Nanobody mutations against a Sarumanvirus DUF1737 domain-containing protein

Target sequence: MKRVAIDYLVLGEHGQSLSEFERVVLKHLLRGYELVGGPWHDPQRGCMRQAVVEYQDSEPATQHVQD

Starting nanobody sequence: QVQLVESGGGLVQPGGSLRLSCAASGSIYSNYRRGWYRQAPGKQRELVAHIISDGTIYYADSVKGRFTISRDNAKNTVYLQMNSLKPEDTAVYYCNERPRDSWFLSKNPDDDGDSWGQGTQVTVSS

A model of the two together, with the target as the first chain:
């Protein structure tokens, strides 16, 4: 089973409260995204950030394809 | 609220082609992901292809090189051109729109924001 990254986001926006940021992160976890590292503070934007990735499991090709 | 209407499914022989359409109406997000999922009987739904509002496109490995996703912004319509169809492509194909707008998601705690079409059957059989 091959895991293929199908989406990647850096969450967080200037002006979001901590609870708004946390809610956005939680919604992405519930959508099946996984965290990439821990959250960080972006001093230039004045907000928290969190990277997330979504995978889809892909069956290896039924033949001997190497991708 | 976004409403999605799919069309273009049908019965086709192996090697044939079909073009699916997904027309969107209602509130349209400025940052979204729209794509096609498919579900064959007894299988989990899987992503086939998607396009993000900035034009970034992804294809599942199983369809890469055979399927093409495209968008007509004037019609708010996303298309899936399916060429070189195989029996393994037989499934119900669903259009999906997922908002990526962080402010929408943060302000609407009870709404996951995804919209789904009704599905259109694609059957590839001799």
């Amino acid at each position: 089973m091959k895991r293929v990254a199908i989406d990647y986001l850096v969450l967080g926006e200037h002006g979001q409260s901590l609870s708004e940021f946390e809610r956005v992160v939680l919604k992405h976890l519930l959508r099946g995204y996984e965290l990439v590292g821990g959250p960080w503070h972006d001093p230039q934007r004045g907000c928290m950030r969190q990277a997330v990735v979504e995978y889809q499991d892909s069956e290896p090709a039924t033949q001997h394809v190497q991708d | 609220q976004v409403q999605l209407v799919e069309s273009g499914g049908g019965l086709v022989q192996p090697g044939g082609s079909l073009r699916l359409s997904c027309a969107a109406s209602g509130s349209i997000y400025s940052n979204y992901r729209r794509g096609w999922y498919r579900q064959a009987p007894g299988k989990q739904r899987e992503l086939v292809a998607h396009i993000i509002s900035d034009g970034t496109i992804y294809y599942a490995d199983s369809v890469k090189g055979r399927f093409t996703i495209s968008r007509d912004n004037a019609k708010n319509t996303v298309y899936l051109q399916m060429n070189s169809l195989k029996p393994e492509d037989t499934a119900v194909y669903y259009c999906n729109e997922r908002p990526r707008d962080s402010w929408f998601l943060s302000k609407n705690p009870d709404d996951d924001g995804d919209s789904w079409g009704q599905g259109t059957q694609v059957t590839v059989s001799s």

The site on the DUF1737 protein combines a helical face (E20, R23, V24, K27, H28, L30, R31), strand residues (I6, D7, L9, E54, Q56) and loop residues (E13 to Q16, Y33). In the starting design, the nanobody's long CDR3 reaches all three regions, while CDR1, CDR2 and framework residue L47 meet the strands. Numbering runs sequentially along each chain, with no antibody scheme.

The structures and binding effects here are a model's presumably sensible estimates, not measurements. Each mutant is compared with the parent sequence, meaning the best design up to that point.

L105->N, in CDR3, is predicted to leave binding about the same. The leucine lies against target K27 and R31 and makes a backbone hydrogen bond to K27, whereas asparagine only grazes R23. The nanobody's F104 moves onto K27 and R31, which may make up for the loss. The parent keeps L105.

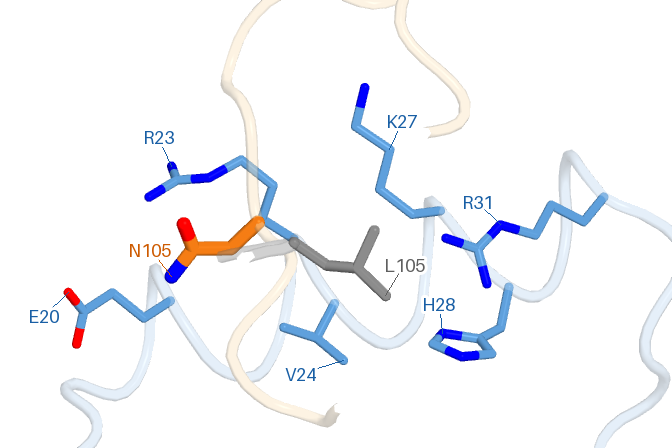
L105->N near target R23, K27 and R31, with the old side chain in gray, the new one in orange and target residues in blue. Each close-up shows one of several predicted models, with close polar atoms joined by dashes; the discussion ignores those that don't recur across predictions.

D111->S, also in CDR3, makes no real difference to predicted binding. Both residues hydrogen bond to target K27 through the backbone, so the negative charge appears dispensable. The mutation is not kept.

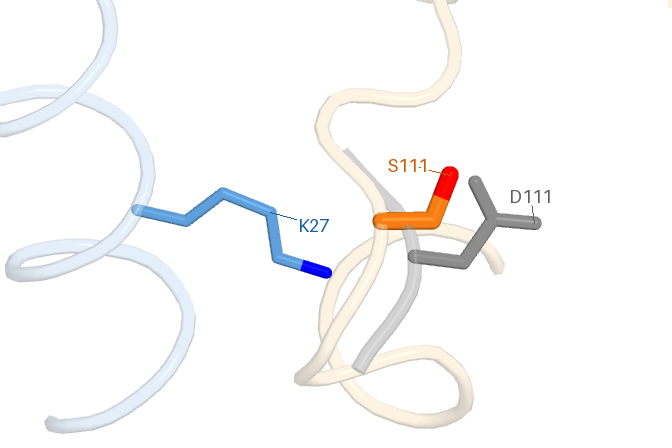
D111->S beside target K27.

Y58->L, in CDR2, is predicted to be harmless. Leucine rests against target I6 as tyrosine does, suggesting that this nonpolar contact needs no aromatic ring. With nothing gained, Y58 stays.

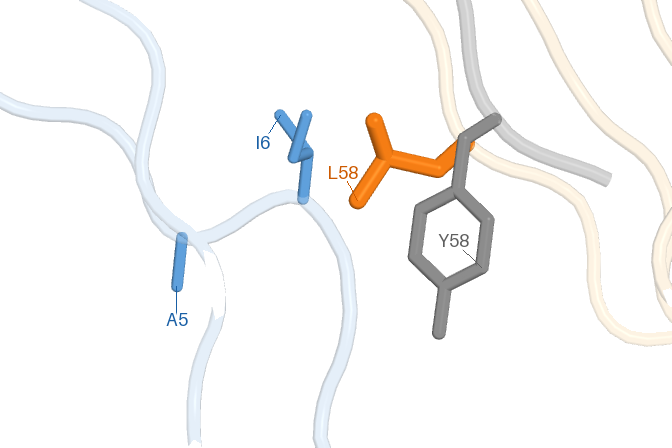
Y58->L with target A5 and I6.

L105->Y leaves predicted binding roughly level. The ring meets target V24 and H28 instead of K27 and R31. Nearby, nanobody S102 trades its hydrogen bond to target Q16 for bonds to G12 and E13, and P99 loses its backbone bond to target R31. The gains and losses may cancel, and the parent is unchanged.

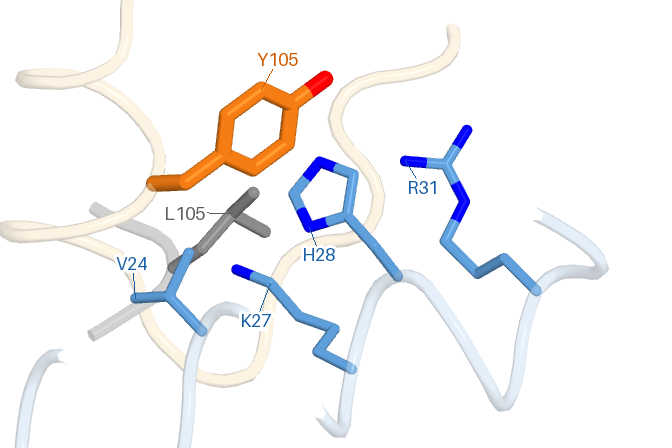
L105->Y with target V24, K27, H28 and R31.

P109->M, in CDR3, is predicted to boost binding. Both residues touch target R23, and nanobody L105 loses its backbone bond to K27, so the contacts offer no clear explanation. Methionine's flexible, nonpolar chain may fit the arginine's aliphatic stem better, or removing proline may relax the loop. This mutant becomes the parent.

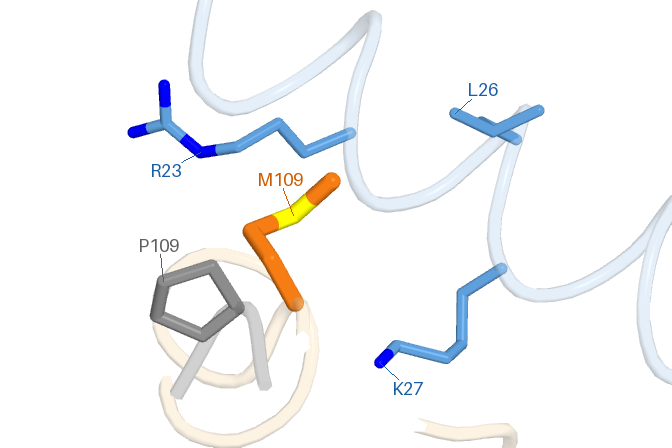
P109->M with target R23, L26 and K27.

H50->V and W103->Y together are predicted to diminish binding, and the mutant cannot be placed reliably on the target. In the parent, H50 of CDR2 hydrogen bonds to the backbone of target I6, and W103 of CDR3 spreads across E13, G15, Q16 and E20. A valine side chain cannot form that bond and tyrosine covers less surface, but either could be responsible. Both are dropped.

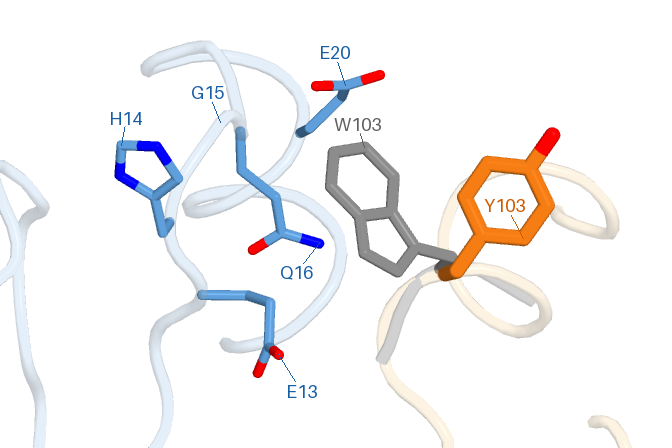
W103->Y laid onto the parent's pose, with target E13, G15, Q16 and E20.

H50->Q gives weaker predicted binding. Glutamine keeps the bond to the backbone of target I6, but CDR3 shifts: D101 approaches the like-charged target E13, S102 loses a hydrogen bond to Q16, and L105 no longer leans on K27. Histidine's shape may therefore help set the pose, beyond supplying a hydrogen bond. H50 is retained.

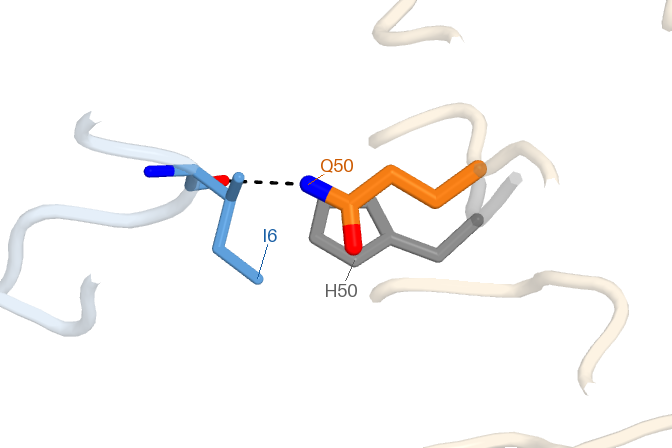
H50->Q beside target I6.

D111->G is predicted to boost binding greatly. The backbone bond to target K27 survives, and nanobody N108 now lies against that lysine and adds a hydrogen bond to it. Since serine here changed little, removing the charge is unlikely to be the whole reason. Glycine probably gives the loop the room or backbone freedom to settle around K27. G111 enters the parent.

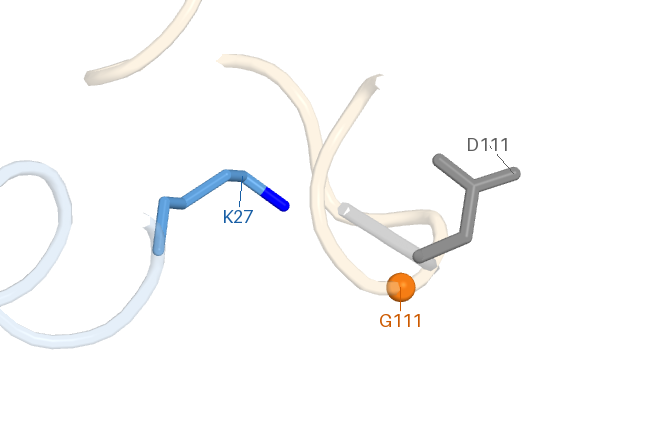
D111->G beside target K27.

S102->P, in CDR3, is predicted to be helpful. Proline gives up serine's side-chain hydrogen bond to target Q16, keeps the backbone one, and rests against E13. Nanobody L105 gains contact with target V24 and S106 bonds to Q16, although K107 loses its salt bridge with E20. The ring may hold the loop in a shape that suits the site. P102 is carried forward.

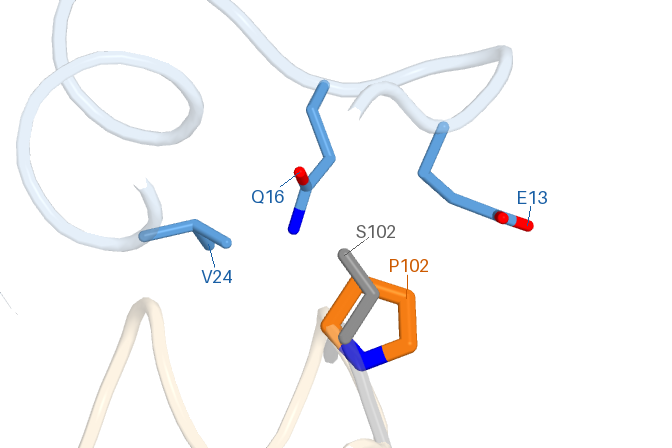
S102->P with target E13, Q16 and V24.

P102->K makes predicted binding much weaker. Lysine still touches target E13 and keeps the backbone bond to Q16, but forms no salt bridge with the glutamate. The L105 contact with V24 and the S106 bond to Q16, which arrived with proline, disappear. This supports the idea that position 102 acts through loop shape, and proline stays.

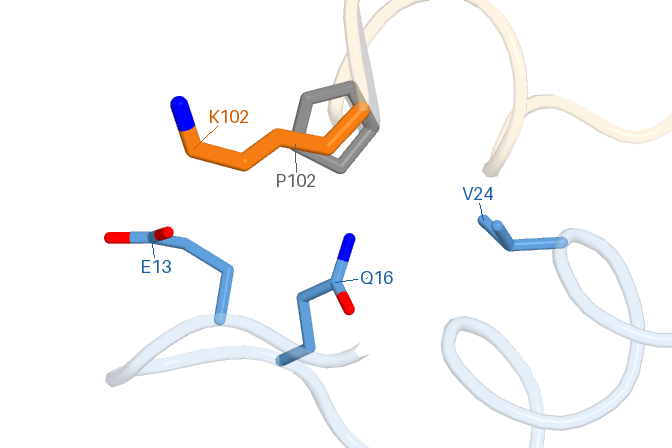
P102->K with target E13, Q16 and V24.

I52->S in CDR2 and D110->S in CDR3 are jointly predicted to boost binding. The old residues only brush target D7 and K27, respectively, and neither serine makes a lasting contact. The loop rearranges around target K27: L105 and K107 form backbone bonds to it and M109 lies against it, while N108 loses its hydrogen bonds there and S106 loses its bond to Q16. The benefit seems indirect and cannot be assigned to either mutation. Both join the parent.

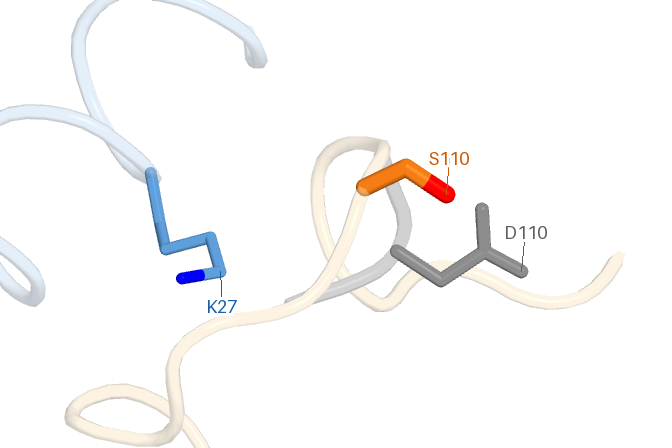
D110->S beside target K27.

D112->M, in CDR3, is predicted to be harmful. Methionine keeps the aspartate's contacts with target L30 and R31, including the backbone bond to R31, and also reaches K27. However, nanobody M109 loses its contact with K27, so the longer side chain may be crowding out a useful neighbour. The parent keeps D112.

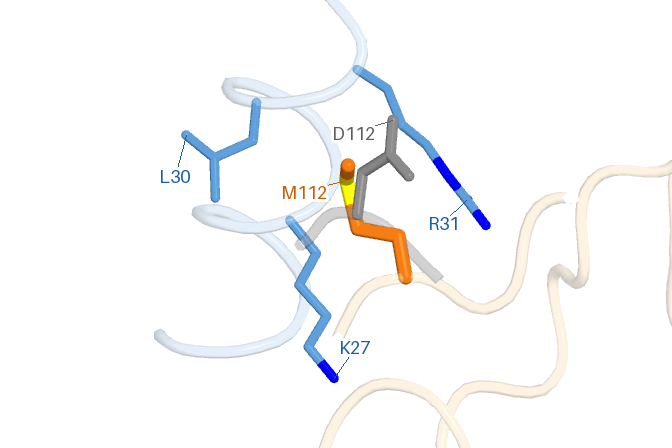
D112->M with target K27, L30 and R31.

R33->Y in CDR1 and R98->K in CDR3 together are predicted to diminish binding sharply, leaving no dependable model of the complex. The nanobody's R33 forms salt bridges with target D7 and E54. R98 also pairs with E54, hydrogen bonds to target Y33, and lies against R31 despite their like charges. Tyrosine removes a charge and lysine lacks arginine's broad hydrogen-bonding head, so either could disrupt this network. Neither is kept.

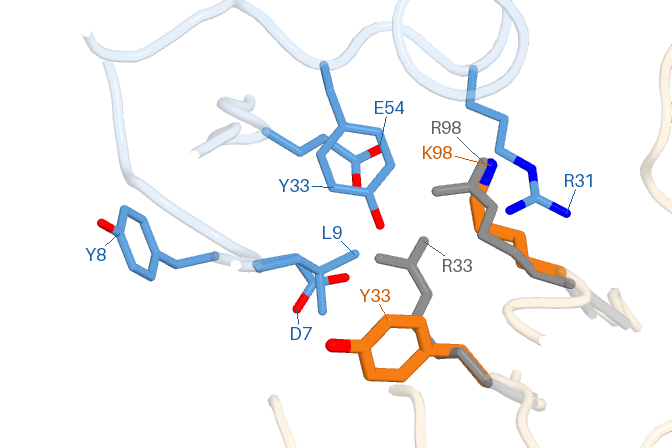
R98->K and R33->Y laid onto the parent's pose, with target D7, R31, Y33 and E54.

L105->E with M109->Y yields far weaker predicted binding. Glutamate still touches target V24 and gains a salt bridge with R31, but gives up leucine's contacts with K27. Tyrosine meets K27 as methionine does, and nanobody P99 loses its backbone bond to R31. Position 105 tolerated asparagine and tyrosine in an earlier parent, so the cost could come from the new charge, the ring at 109 or the combination. Both are discarded despite the new salt bridge.

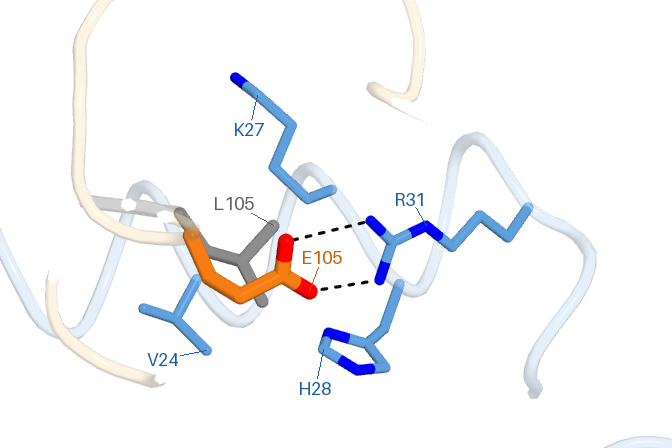
L105->E with target V24, K27, H28 and R31.

Y58->L, made in the current parent, again has no appreciable effect on predicted binding. Tyrosine now only skims target I6 and leucine makes fuller contact, but this edge of the interface seems to contribute little. Y58 remains.

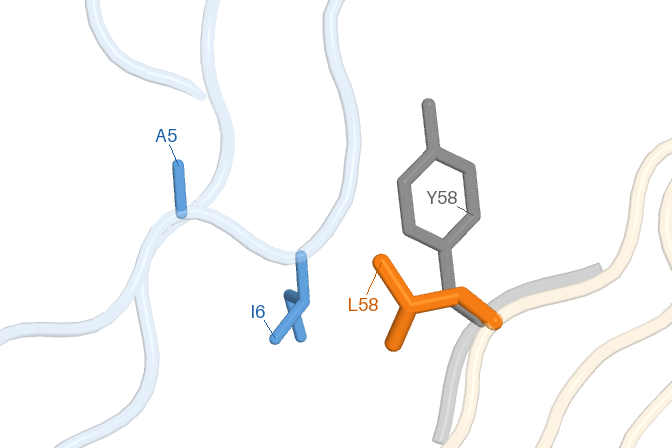
Y58->L in the later parent, with target A5 and I6.

R100->L, in CDR3, is predicted to be very harmful, and no trustworthy binding arrangement emerges. The arginine forms a salt bridge with target D7 and lies along L9. Leucine could offer nonpolar contact but cannot pair with the aspartate, which suggests that arginine's charge and reach are central. R100 stays.

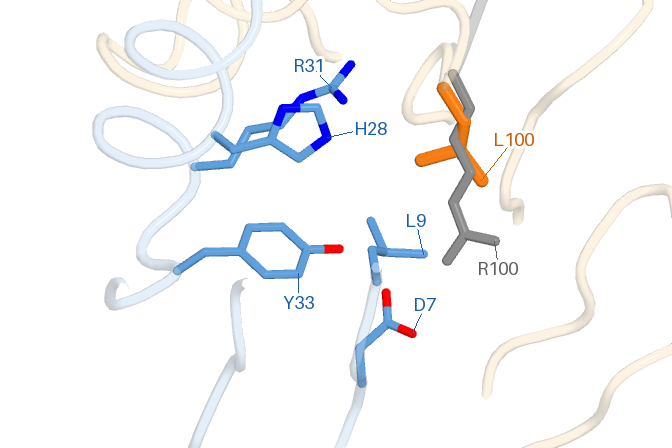
R100->L laid onto the parent's pose, with target D7, L9 and R31.

D112->N is predicted to be harmless. Asparagine preserves the contacts with target L30 and R31 and the backbone bond to R31. Taken with the methionine mutant, this suggests that a compact polar side chain matters more here than charge. The parent is unchanged.

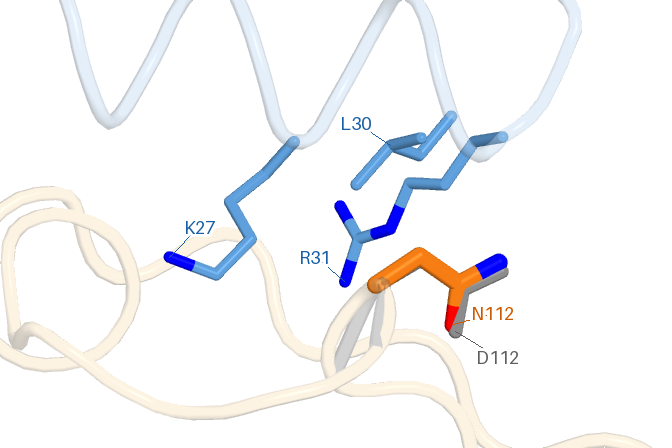
D112->N with target K27, L30 and R31.

R98->Q and L105->R together leave predicted binding much weaker, with the nanobody's placement uncertain. Glutamine cannot reproduce the salt bridge from R98 to target E54. Arginine at 105 would put a positive charge where leucine covers V24 and sits against the positive K27 and R31. Either could explain the result, and neither is adopted.

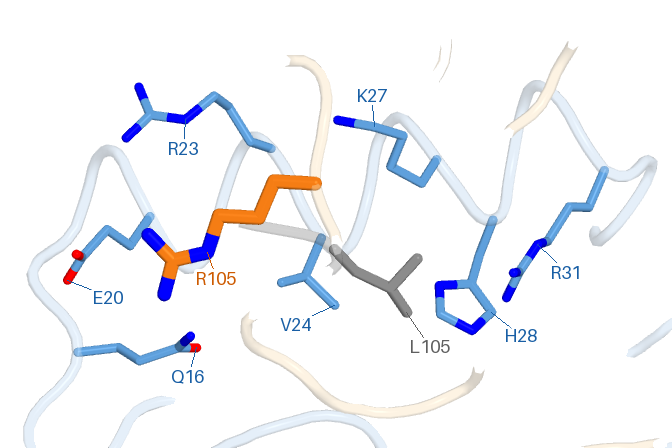
L105->R laid onto the parent's pose, with target V24, K27, H28 and R31.

The best design overall carries I52->S, S102->P, P109->M, D110->S and D111->G. Its interface is modelled with confidence, and its predicted binding is far stronger than that of the starting nanobody.

Final sequence: QVQLVESGGGLVQPGGSLRLSCAASGSIYSNYRRGWYRQAPGKQRELVAHISSDGTIYYADSVKGRFTISRDNAKNTVYLQMNSLKPEDTAVYYCNERPRDPWFLSKNMSGDGDSWGQGTQVTVSS

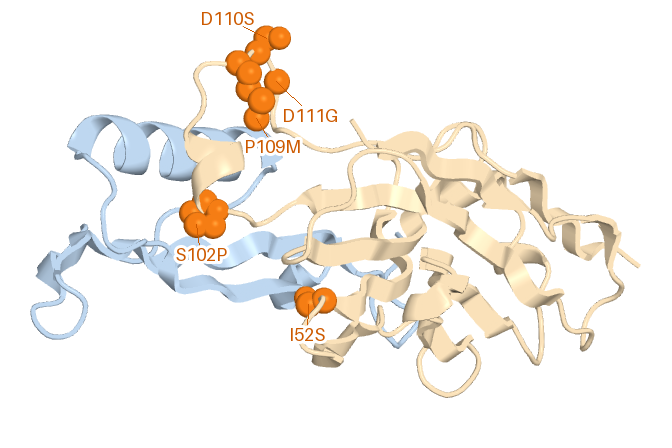
The final complex, with the target in pale blue, the nanobody in pale orange and side chains that differ from the start as orange spheres.

Against this target, the predictions favor arginines facing the acidic strand residues D7 and E54. The evidence is clearest for nanobody R100, since R33 and R98 were changed only alongside other residues. They also favor histidine at 50 against the backbone of target I6, where L47 lies too. W103 covering the target's E13 to Q16 loop and D114 pairing with R31 persist in the final model, though neither was tested alone.

Along the helix, the predictions favor a CDR3 shaped to offer backbone hydrogen bonds and nonpolar contact to target K27 and R31. That means proline at 102, methionine at 109, glycine at 111 and a compact aspartate or asparagine at 112, with leucine a good fit at 105 and small serines accepted at 52 and 110. Position 58 takes tyrosine or leucine equally well. The predictions argue against removing the arginines, replacing H50, putting lysine at 102 or lengthening the side chain at 112. Charged residues at 105 also merit caution, though they appeared only in double mutants.